Editing an antibody against a RelE/ParE family toxin

The target is a bacterial RelE/ParE family toxin from a type II toxin-antitoxin system.

Target sequence: MARQQIQITLGVRFFRTARGNEPVREWLNALGQIERRVIGEEIKTVQLGWPLGMPLVRKMSADLWEIRVMMPRRSARVLFTIVGDTMVLLHAFFKQSQTTPSDDLDVSVARLKALKRAI

Starting antibody Fv: VH: EVQLVESGGGLVKPGGSLRLSCAASGFSDDYFLEHWVRQAPGKGLEWVSSIFSDDGETYYADSVKGRFTISRDNSGNSLFLQMNSLRVEDTAVYYCARSVYVRNRNGNLSLKINWGQGTLVTVSS VL: QSVLTQTPSASGTPGQRVTISCSGSRSNIGGDFVYWFQQFPGAAPQLLIYRDNKRPSGVPARFSGSKSDTSASLAISGLRSEDEAHYYCAAWDGSGSSLVFGGGTKVTVL

The predicted pose of the binder on its target:
């Protein structure tokens, strides 16, 4: 499949669980103002400049990408997929968290599968 | 003016070790990806290893896994490659490179890659 | 042994168009961005094309990249003597955990 080369401005939505929770929104809202602003600005950078690649965005699989966000004290990861012209934020975590990359990847893949079933 | 300068190359016997350094200057970005790329005499480019500036996540070519270690000193803005158990086929010019997105005057992102001059590693009896 | 396959050479006269091909697989060119590098003798490589077909600042418009399926091409229109160099394609592979290069194409200006 040919790669999309047209620069587009993406919308953004939060993944919603079957119970109605939006985990990435809740994660962001639990952050201090500075970190929330930095992560939000980087999400917006990807929205405005898509498509993007390394080092800002890593493609994890066919429909799964990772935004890499550097902050003064720690690094964040935001996993997302694209549905139409919309970035759907699936999962977010800090790299030095107690979770491993495989656990965070598993959560993201599960949410991607759930999203695909609901469309 | 941005610069990357490699050092530490030389002649070493098979089984030996060398440590390459890459000093960066003139850069203002805190987030980037750095690489080692090598080129055997008369041959093409071969990727060796990469490291992220933020969390130090690393990747290695299969040909060097377990023998080479990439690392950074963030305070000194320096990149390193520790090369152990060297083999004749590791003989090459080793380049360091830095990948970073920069904003153009239009506000759009553009990828920039800076390269050093290369340092020669010769592995020979 | 290069993961990406390039023909070893190409040539043209000044003013002509030269096309260089790069063949890969779904795990690299088919799934991620293609980069092109130019390397003059005795010098480090320099980025010529990224994101399949984008030129960094300072790269002349006569260089263009394209991709179809698992193959990529670099075209040099209006060939000049200073374009005589080696050209390498590259792409991320294995879900972005490896970077792979082609074997290089020597472009000769006749």
């Amino acid at each position: 499949m040919a790669r999309q080369q047209i620069q587009i401005t993406l919308g953004v939505r939060f993944f919603r669980t079957a119970r109605g929770n939006e985990p990435v929104r809740e994660w962001l809202n639990a952050l201090g103002q500075i970190e929330r602003r930095v992560i939000g600005e980087e999400i917006k950078t990807v929205q405005l400049g898509w498509p993007l690649g390394m080092p800002l965005v890593r493609k994890m699989s066919a429909d799964l990408w990772e935004i890499r966000v550097m902050m003064p004290r720690r690094s964040a990861r935001v996993l997302f997929t694209i549905v139409g012209d919309t970035m759907v934020l699936l999962h977010a975590f800090f790299k030095q968290s107690q979770t491993t990359p495989s656990d965070d990847l598993d959560v993201s893949v599960a949410r991607l599968k759930a999203l695909k079933r609901a469309i | 003016e941005v610069q990357l300068v490699e050092s530490g190359g030389g002649l070493v016997k098979p089984g030996g070790s060398l440590r390459l350094s890459c000093a960066a200057s003139g850069f203002s970005d805190d987030y980037f990806l750095e690489h080692w790329v090598r080129q055997a005499p008369g041959k093409g480019l071969e990727w060796v290893s990469s490291i992220f500036s933020d969390d130090g996540e690393t990747y290695y070519a299969d040909s060097v896994k377990g023998r080479f270690t990439i690392s950074r000193d963030n305070s000194g803005n320096s990149l390193f490659l520790q090369m152990n158990s060297l083999r004749v086929e590791d003989t090459a010019v080793y380049y360091c490179a830095r990948s970073v997105y920069v904003r153009n005057r239009n506000g759009n992102l553009s990828l920039k890659i800076n390269w050093g001059q290369g340092t020669l590693v010769t592995v020979s009896s | 042994q290069s993961v990406l396959t390039q023909t070893p050479s190409a040539s043209g006269t000044p003013g002509q168009r030269v096309t260089i091909s790069c063949s890969g697989s779904r795990s690299n060119i088919g799934g991620d961005f293609v980069y092109w590098f130019q390397q003059f003798p005795g010098a480090a490589p320099q980025l010529l094309i990224y994101r399949d077909n984008k030129r960094p600042s300072g790269v002349p418009a006569r260089f263009s990249g394209s991709k179809s399926d698992t193959s990529a091409s670099l075209a040099i229109s209006g060939l000049r003597s200073e374009d005589e160099a080696h050209y390498y394609c590259a792409a991320w592979d294995g879900s972005g955990s490896s970077l792979v290069f082609g074997g290089g194409t020597k472009v000769t200006v006749l």

The site includes a largely nonpolar toxin loop, P51 to L56, along with M70 and the basic residues R58, K59, R68, R77 and K95. Antibody residues are labelled heavy-chain or light-chain and numbered sequentially along each chain; unlabelled residues belong to the toxin. All structures and binding outcomes here are predictions, with no measurements behind them. Each mutant is made from, and compared with, the working design, meaning the best design so far.

1. Problem: What happens with heavy-chain F52R plus light-chain D32N and W92S? Solution: The calculation strongly disfavors this mutant. In the working design, heavy-chain F52 in CDR-H2 rests against M54, P55 and R68, light-chain W92 also covers M54, and light-chain D32 only grazes K59. The mutant cannot be placed reliably on the toxin. Stripping aromatic cover from M54 while bringing a positive charge near R68 is a plausible cause, though the edits cannot be separated.

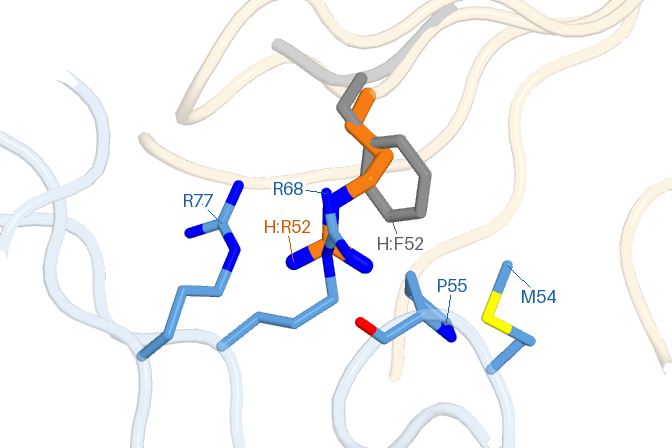
Heavy-chain F52R, overlaid on the earlier pose near M54, P55, R68 and R77, with the old side chain gray, the new one orange and toxin residues blue. The close-ups each come from a single predicted structure, whose polar contacts are dashed; the discussion ignores those that don't recur across predictions.

2. Problem: How do light-chain G31S in CDR-L1 and light-chain P56A in CDR-L2 fare? Solution: They are predicted to be beneficial, and both enter the working design. Light-chain residue 31 hydrogen-bonds to K59 through its backbone, whether glycine or serine. Light-chain residue 56 has no lasting contact with the toxin in either form. The contacts do not explain the gain.

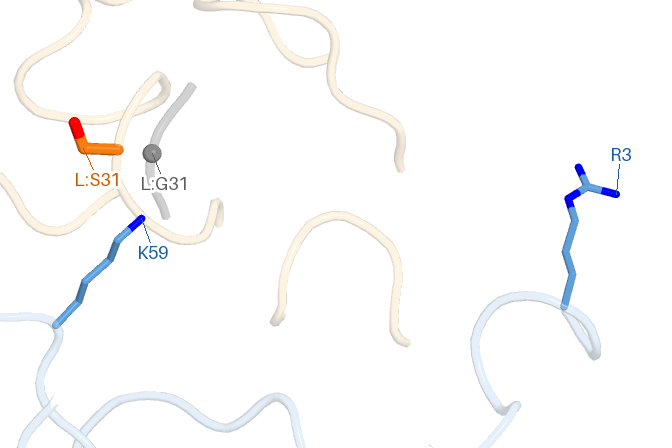
Light-chain G31S with toxin R3 and K59.

3. Problem: What follows from heavy-chain Y31F, L33I and F52V? Solution: These edits are predicted to weaken binding greatly. Heavy-chain Y31 in CDR-H1 lies against P55, R68 and M70, hydrogen-bonding to R68 and the P55 backbone, while heavy-chain L33 and F52 also meet P55. No dependable pose emerges afterward. The new residues are all nonpolar, but reshaping so much of the surface around P55 at once may spoil the fit.

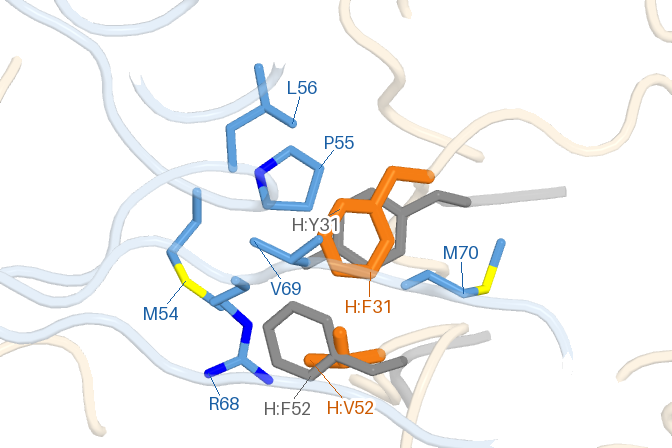
Heavy-chain Y31F and F52V with toxin M54, P55, L56, R68 and M70.

4. Problem: What is the effect of heavy-chain E57K with light-chain S31R? Solution: The pair is predicted to destabilize the complex severely. Heavy-chain E57 in CDR-H2 forms salt bridges with R58 and R68, and the backbone of light-chain S31 bonds to K59. The mutant's placement is uncertain, but both edits put positive charge beside basic toxin residues, so repulsion is a reasonable inference.

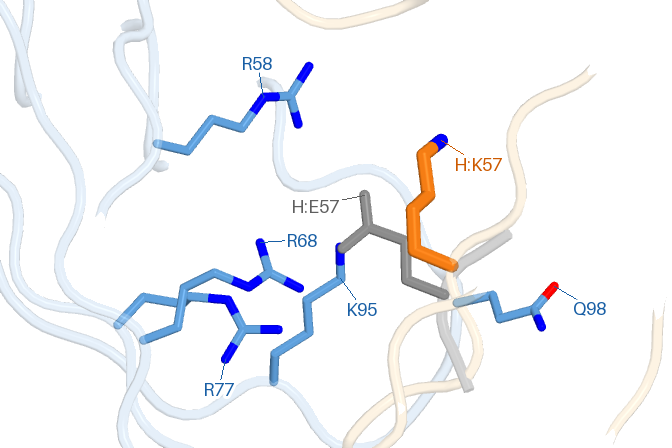
Heavy-chain E57K with toxin R58, R68, R77 and K95.

5. Problem: What comes of heavy-chain Y31L with light-chain D32E and S97N? Solution: The modelled interface improves greatly, and all three edits are carried forward. Heavy-chain L31 gives up the tyrosine's hydrogen bonds but keeps its packing against P55, R68 and M70 and adds L56. In CDR-L3, light-chain N97 hydrogen-bonds to R58, which the shorter serine only brushes. Light-chain E32, like the aspartate, hardly reaches K59. Nearby, heavy-chain D54 gains a salt bridge to R68, heavy-chain L33 shifts from P55 to M54, and heavy-chain D30 loses its packing on M70. Snugger nonpolar packing and new polar contacts may both help, but no single edit can be credited.

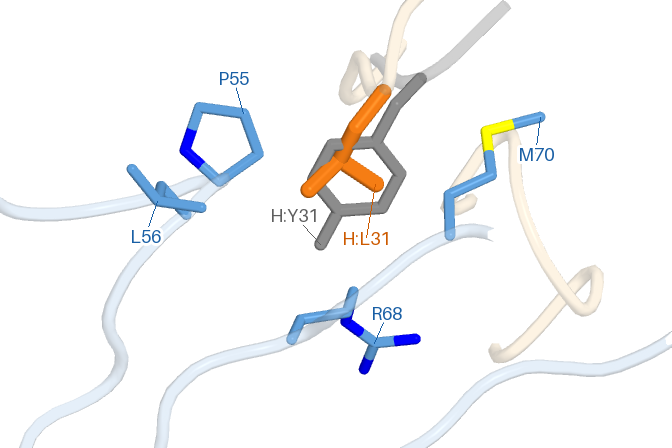
Heavy-chain Y31L with toxin P55, L56, R68 and M70.

6. Problem: How does the design respond to heavy-chain Y101S and light-chain D52S? Solution: The mutant is disfavored by the calculation. Heavy-chain Y101 in CDR-H3 spreads across L52, G53, P55 and L56 and hydrogen-bonds to the G53 backbone, whereas serine merely skims that loop. Light-chain D52 bonds to Q5, and its replacement makes no stable contact. New contacts elsewhere, including a hydrogen bond from heavy-chain N108 to Q7, apparently do not make up for these losses.

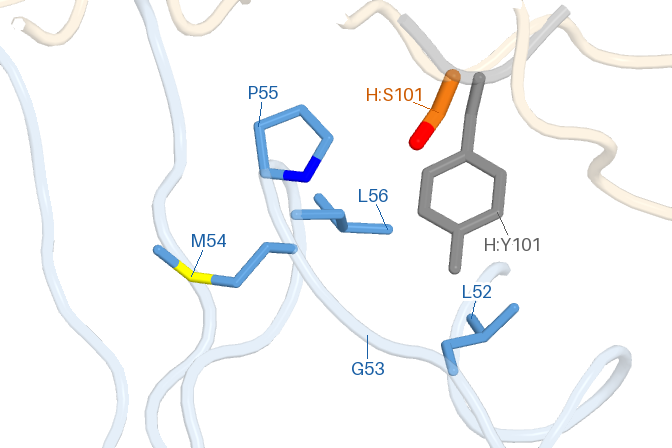
Heavy-chain Y101S with the toxin loop from L52 to L56.

7. Problem: What do heavy-chain F32Y and D55Y do? Solution: They are predicted to be strongly deleterious. Heavy-chain residue 32 stays at the fringe of P55 with either ring. Heavy-chain D55, however, forms salt bridges with R68, R77 and K95, while tyrosine there only grazes K95. The bridge from heavy-chain D54 to R68 also disappears, and heavy-chain E57 ends up near the like-charged E66. Disrupted charge pairing probably accounts for much of the loss.

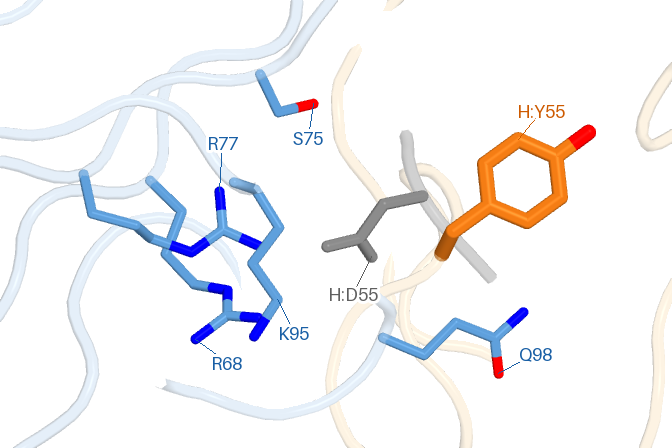
Heavy-chain D55Y with toxin R68, S75, R77 and K95.

8. Problem: What results when heavy-chain F52R is paired with heavy-chain R105E? Solution: Predicted binding weakens sharply. Heavy-chain R105 has no persistent toxin contact, while heavy-chain F52 sits against M54, P55 and R68. As with mutant 1, no trustworthy pose is found. Suspicion falls on the edit they share, since arginine seems ill suited to a nonpolar patch bordered by R68, but neither mutant tests it alone.

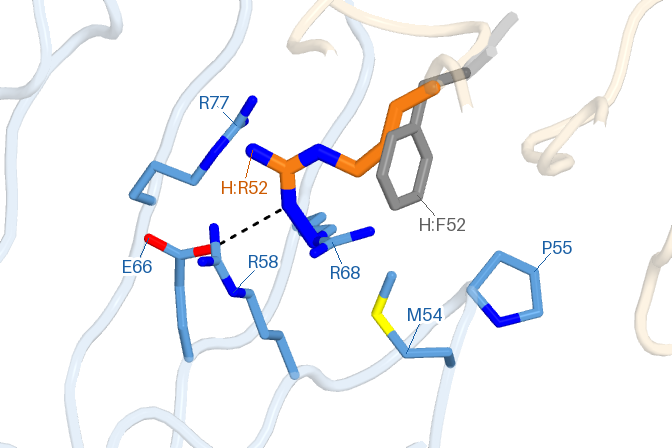
Heavy-chain F52R with toxin M54, P55, R58, E66, R68 and R77.

9. Problem: How do heavy-chain D29T and F52I fare alongside light-chain R51H? Solution: The modelled interface deteriorates. Heavy-chain I52 keeps the ring's contacts with M54 and R68 but misses P55, and heavy-chain T29 loses a faint contact with M70. Light-chain H51 preserves the hydrogen bond to the P51 backbone while its packing moves from P51 to L52. Heavy-chain D54 also lets go of S75, although heavy-chain D30 regains M70. Looser contact around CDR-H2 may be responsible, but the other edits could contribute.

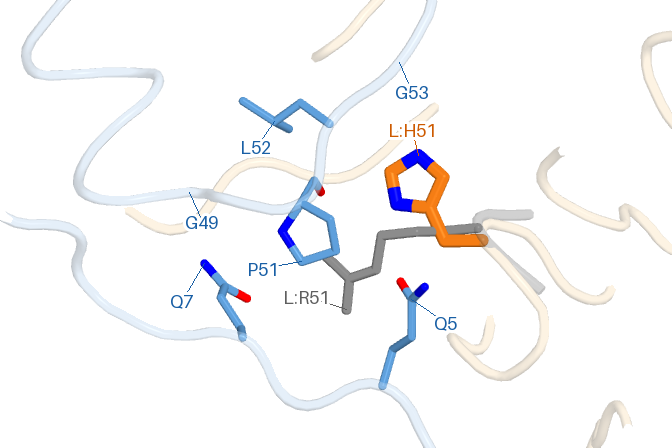
Light-chain R51H with toxin G49, P51, L52 and G53.

10. Problem: What happens when CDR-H2 receives heavy-chain F52W, D54L and E57N? Solution: This combination is heavily disfavored by the calculation. In the working design, heavy-chain D54 pairs with R68 and R77 and hydrogen-bonds to S75, while heavy-chain E57 pairs with R58, R68, R77 and K95. The mutant has no reliable pose. Neutralizing both acids likely removes much of the attraction to this basic patch, which leaves the effect of the larger ring beside M54 and P55 unknown.

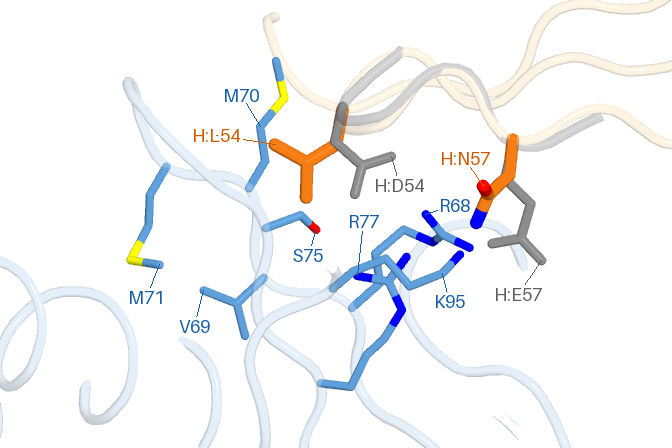
Heavy-chain E57N and D54L, overlaid on the earlier pose, with toxin R68, M70, S75, R77 and K95.

11. Problem: What is the outcome of heavy-chain D54H and D55L? Solution: A large destabilization of the complex is predicted. Between them, the aspartates form salt bridges with R68, R77 and K95, and neither replacement holds any steady contact. Heavy-chain E57 also loses R58, and heavy-chain Y101 loses G53. These wider changes suggest that the acids help position the whole antibody.

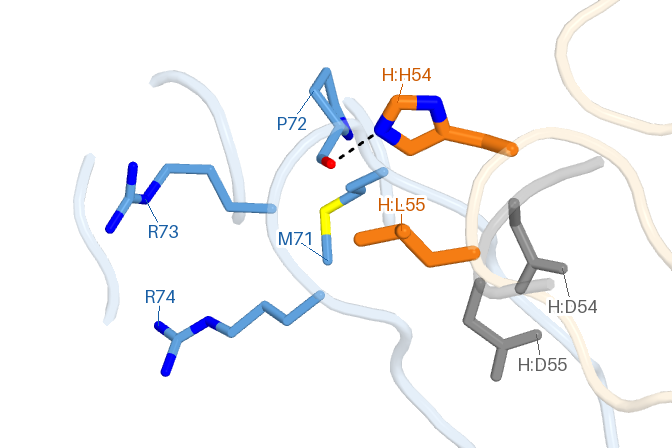
Heavy-chain D54H and D55L, with the earlier antibody overlaid on the mutant's pose, and toxin M71, P72, R73 and R74.

12. Problem: Where do heavy-chain D30S and light-chain S31A lead? Solution: The edits are predicted to be neutral, and the working design stays as it is. Heavy-chain residue 30 only brushes M70 before and after. Light-chain A31 keeps the backbone hydrogen bond to K59, which needs no side-chain hydroxyl. Heavy-chain L33 slips off M54 with little apparent cost.

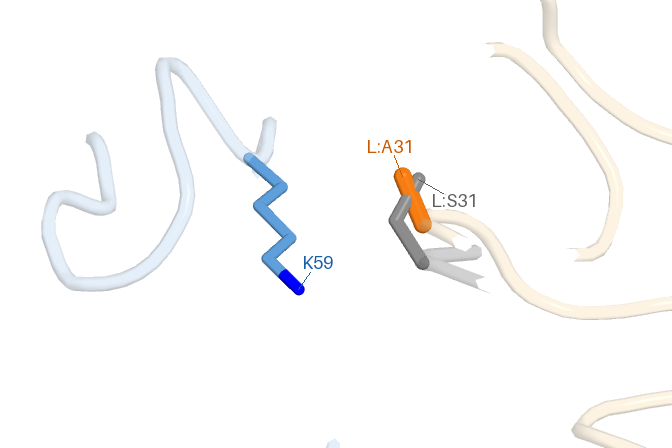
Light-chain S31A with toxin K59.

13. Problem: What about heavy-chain L33I with heavy-chain N108E? Solution: Predicted binding is essentially unchanged, and neither edit is kept. At heavy-chain position 33, leucine meets M54 and isoleucine meets P55, apparently an even trade of nonpolar contacts. Heavy-chain N108 in CDR-H3 scarcely reaches Q7, so probably little is lost when glutamate makes no lasting contact.

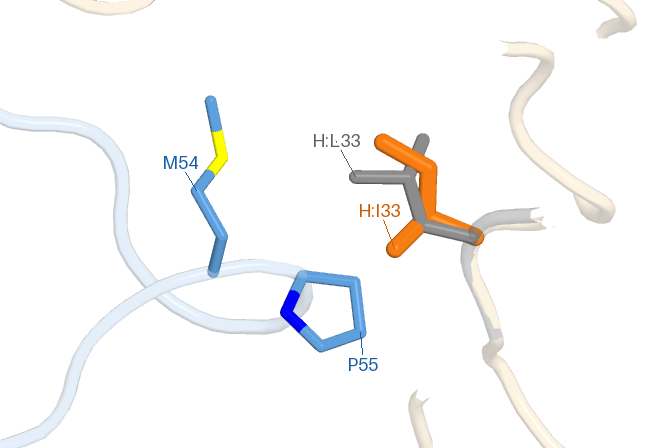
Heavy-chain L33I with toxin M54 and P55.

14. Problem: How do heavy-chain D54E and Y101V affect the complex? Solution: The modelled interface deteriorates badly. Heavy-chain E54 retains the salt bridges to R68 and R77 and the contact with M70, but loses S75. Heavy-chain V101 only skims the loop that tyrosine covers and lacks its hydrogen bond to G53. In addition, heavy-chain L31 leaves M70 and heavy-chain E57 leaves R77. Together with mutant 6, this suggests that the loop needs a large side chain, although the longer acid may also disturb the fit.

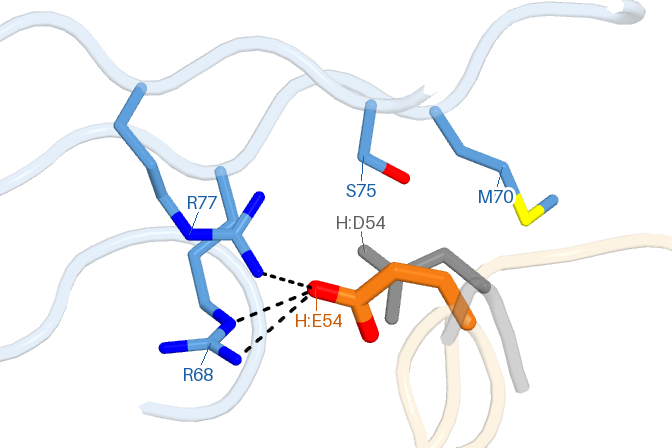
Heavy-chain D54E with toxin R68, M70, S75 and R77.

The best design overall is mutant 5, which carries heavy-chain Y31L and light-chain G31S, D32E, P56A and S97N. The calculation strongly favors it over the starting antibody and models its interface with confidence.

Final sequences: VH: EVQLVESGGGLVKPGGSLRLSCAASGFSDDLFLEHWVRQAPGKGLEWVSSIFSDDGETYYADSVKGRFTISRDNSGNSLFLQMNSLRVEDTAVYYCARSVYVRNRNGNLSLKINWGQGTLVTVSS VL: QSVLTQTPSASGTPGQRVTISCSGSRSNIGSEFVYWFQQFPGAAPQLLIYRDNKRASGVPARFSGSKSDTSASLAISGLRSEDEAHYYCAAWDGSGNSLVFGGGTKVTVL

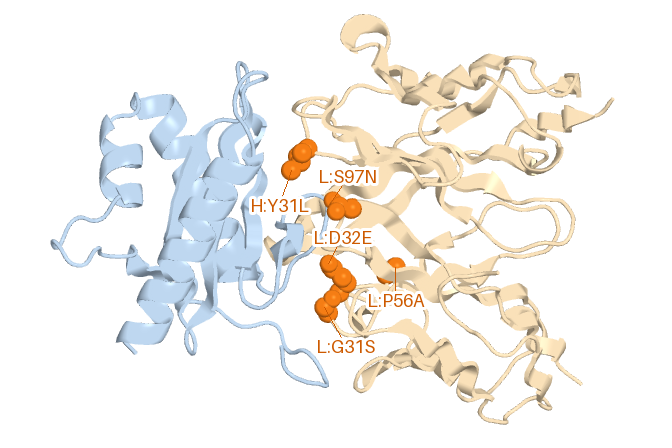
The whole final complex, with the toxin pale blue, the antibody pale orange and side chains that differ from the start as orange spheres.

Against this toxin, the predictions favor acids facing the basic patch and broad nonpolar side chains covering the P51 to L56 loop. Heavy-chain D54, D55 and E57 supply the negative charge for R58, R68, R77 and K95. The rings of heavy-chain F52 and Y101 and light-chain F33 and W92 cover the loop, joined by heavy-chain L31, where an aliphatic side chain appears sufficient. Polar groups complete the interface, with heavy-chain Y59 and light-chain N97 hydrogen-bonding to R58 and light-chain D52 to Q5.

Heavy-chain positions 30, 33 and 108 and light-chain position 31 appear to tolerate modest changes. Although the edits always come in combinations, the predictions argue against neutralizing the CDR-H2 acids, adding positive charge opposite the toxin's basic residues, or shrinking the aromatic side chains at heavy-chain positions 52 and 101.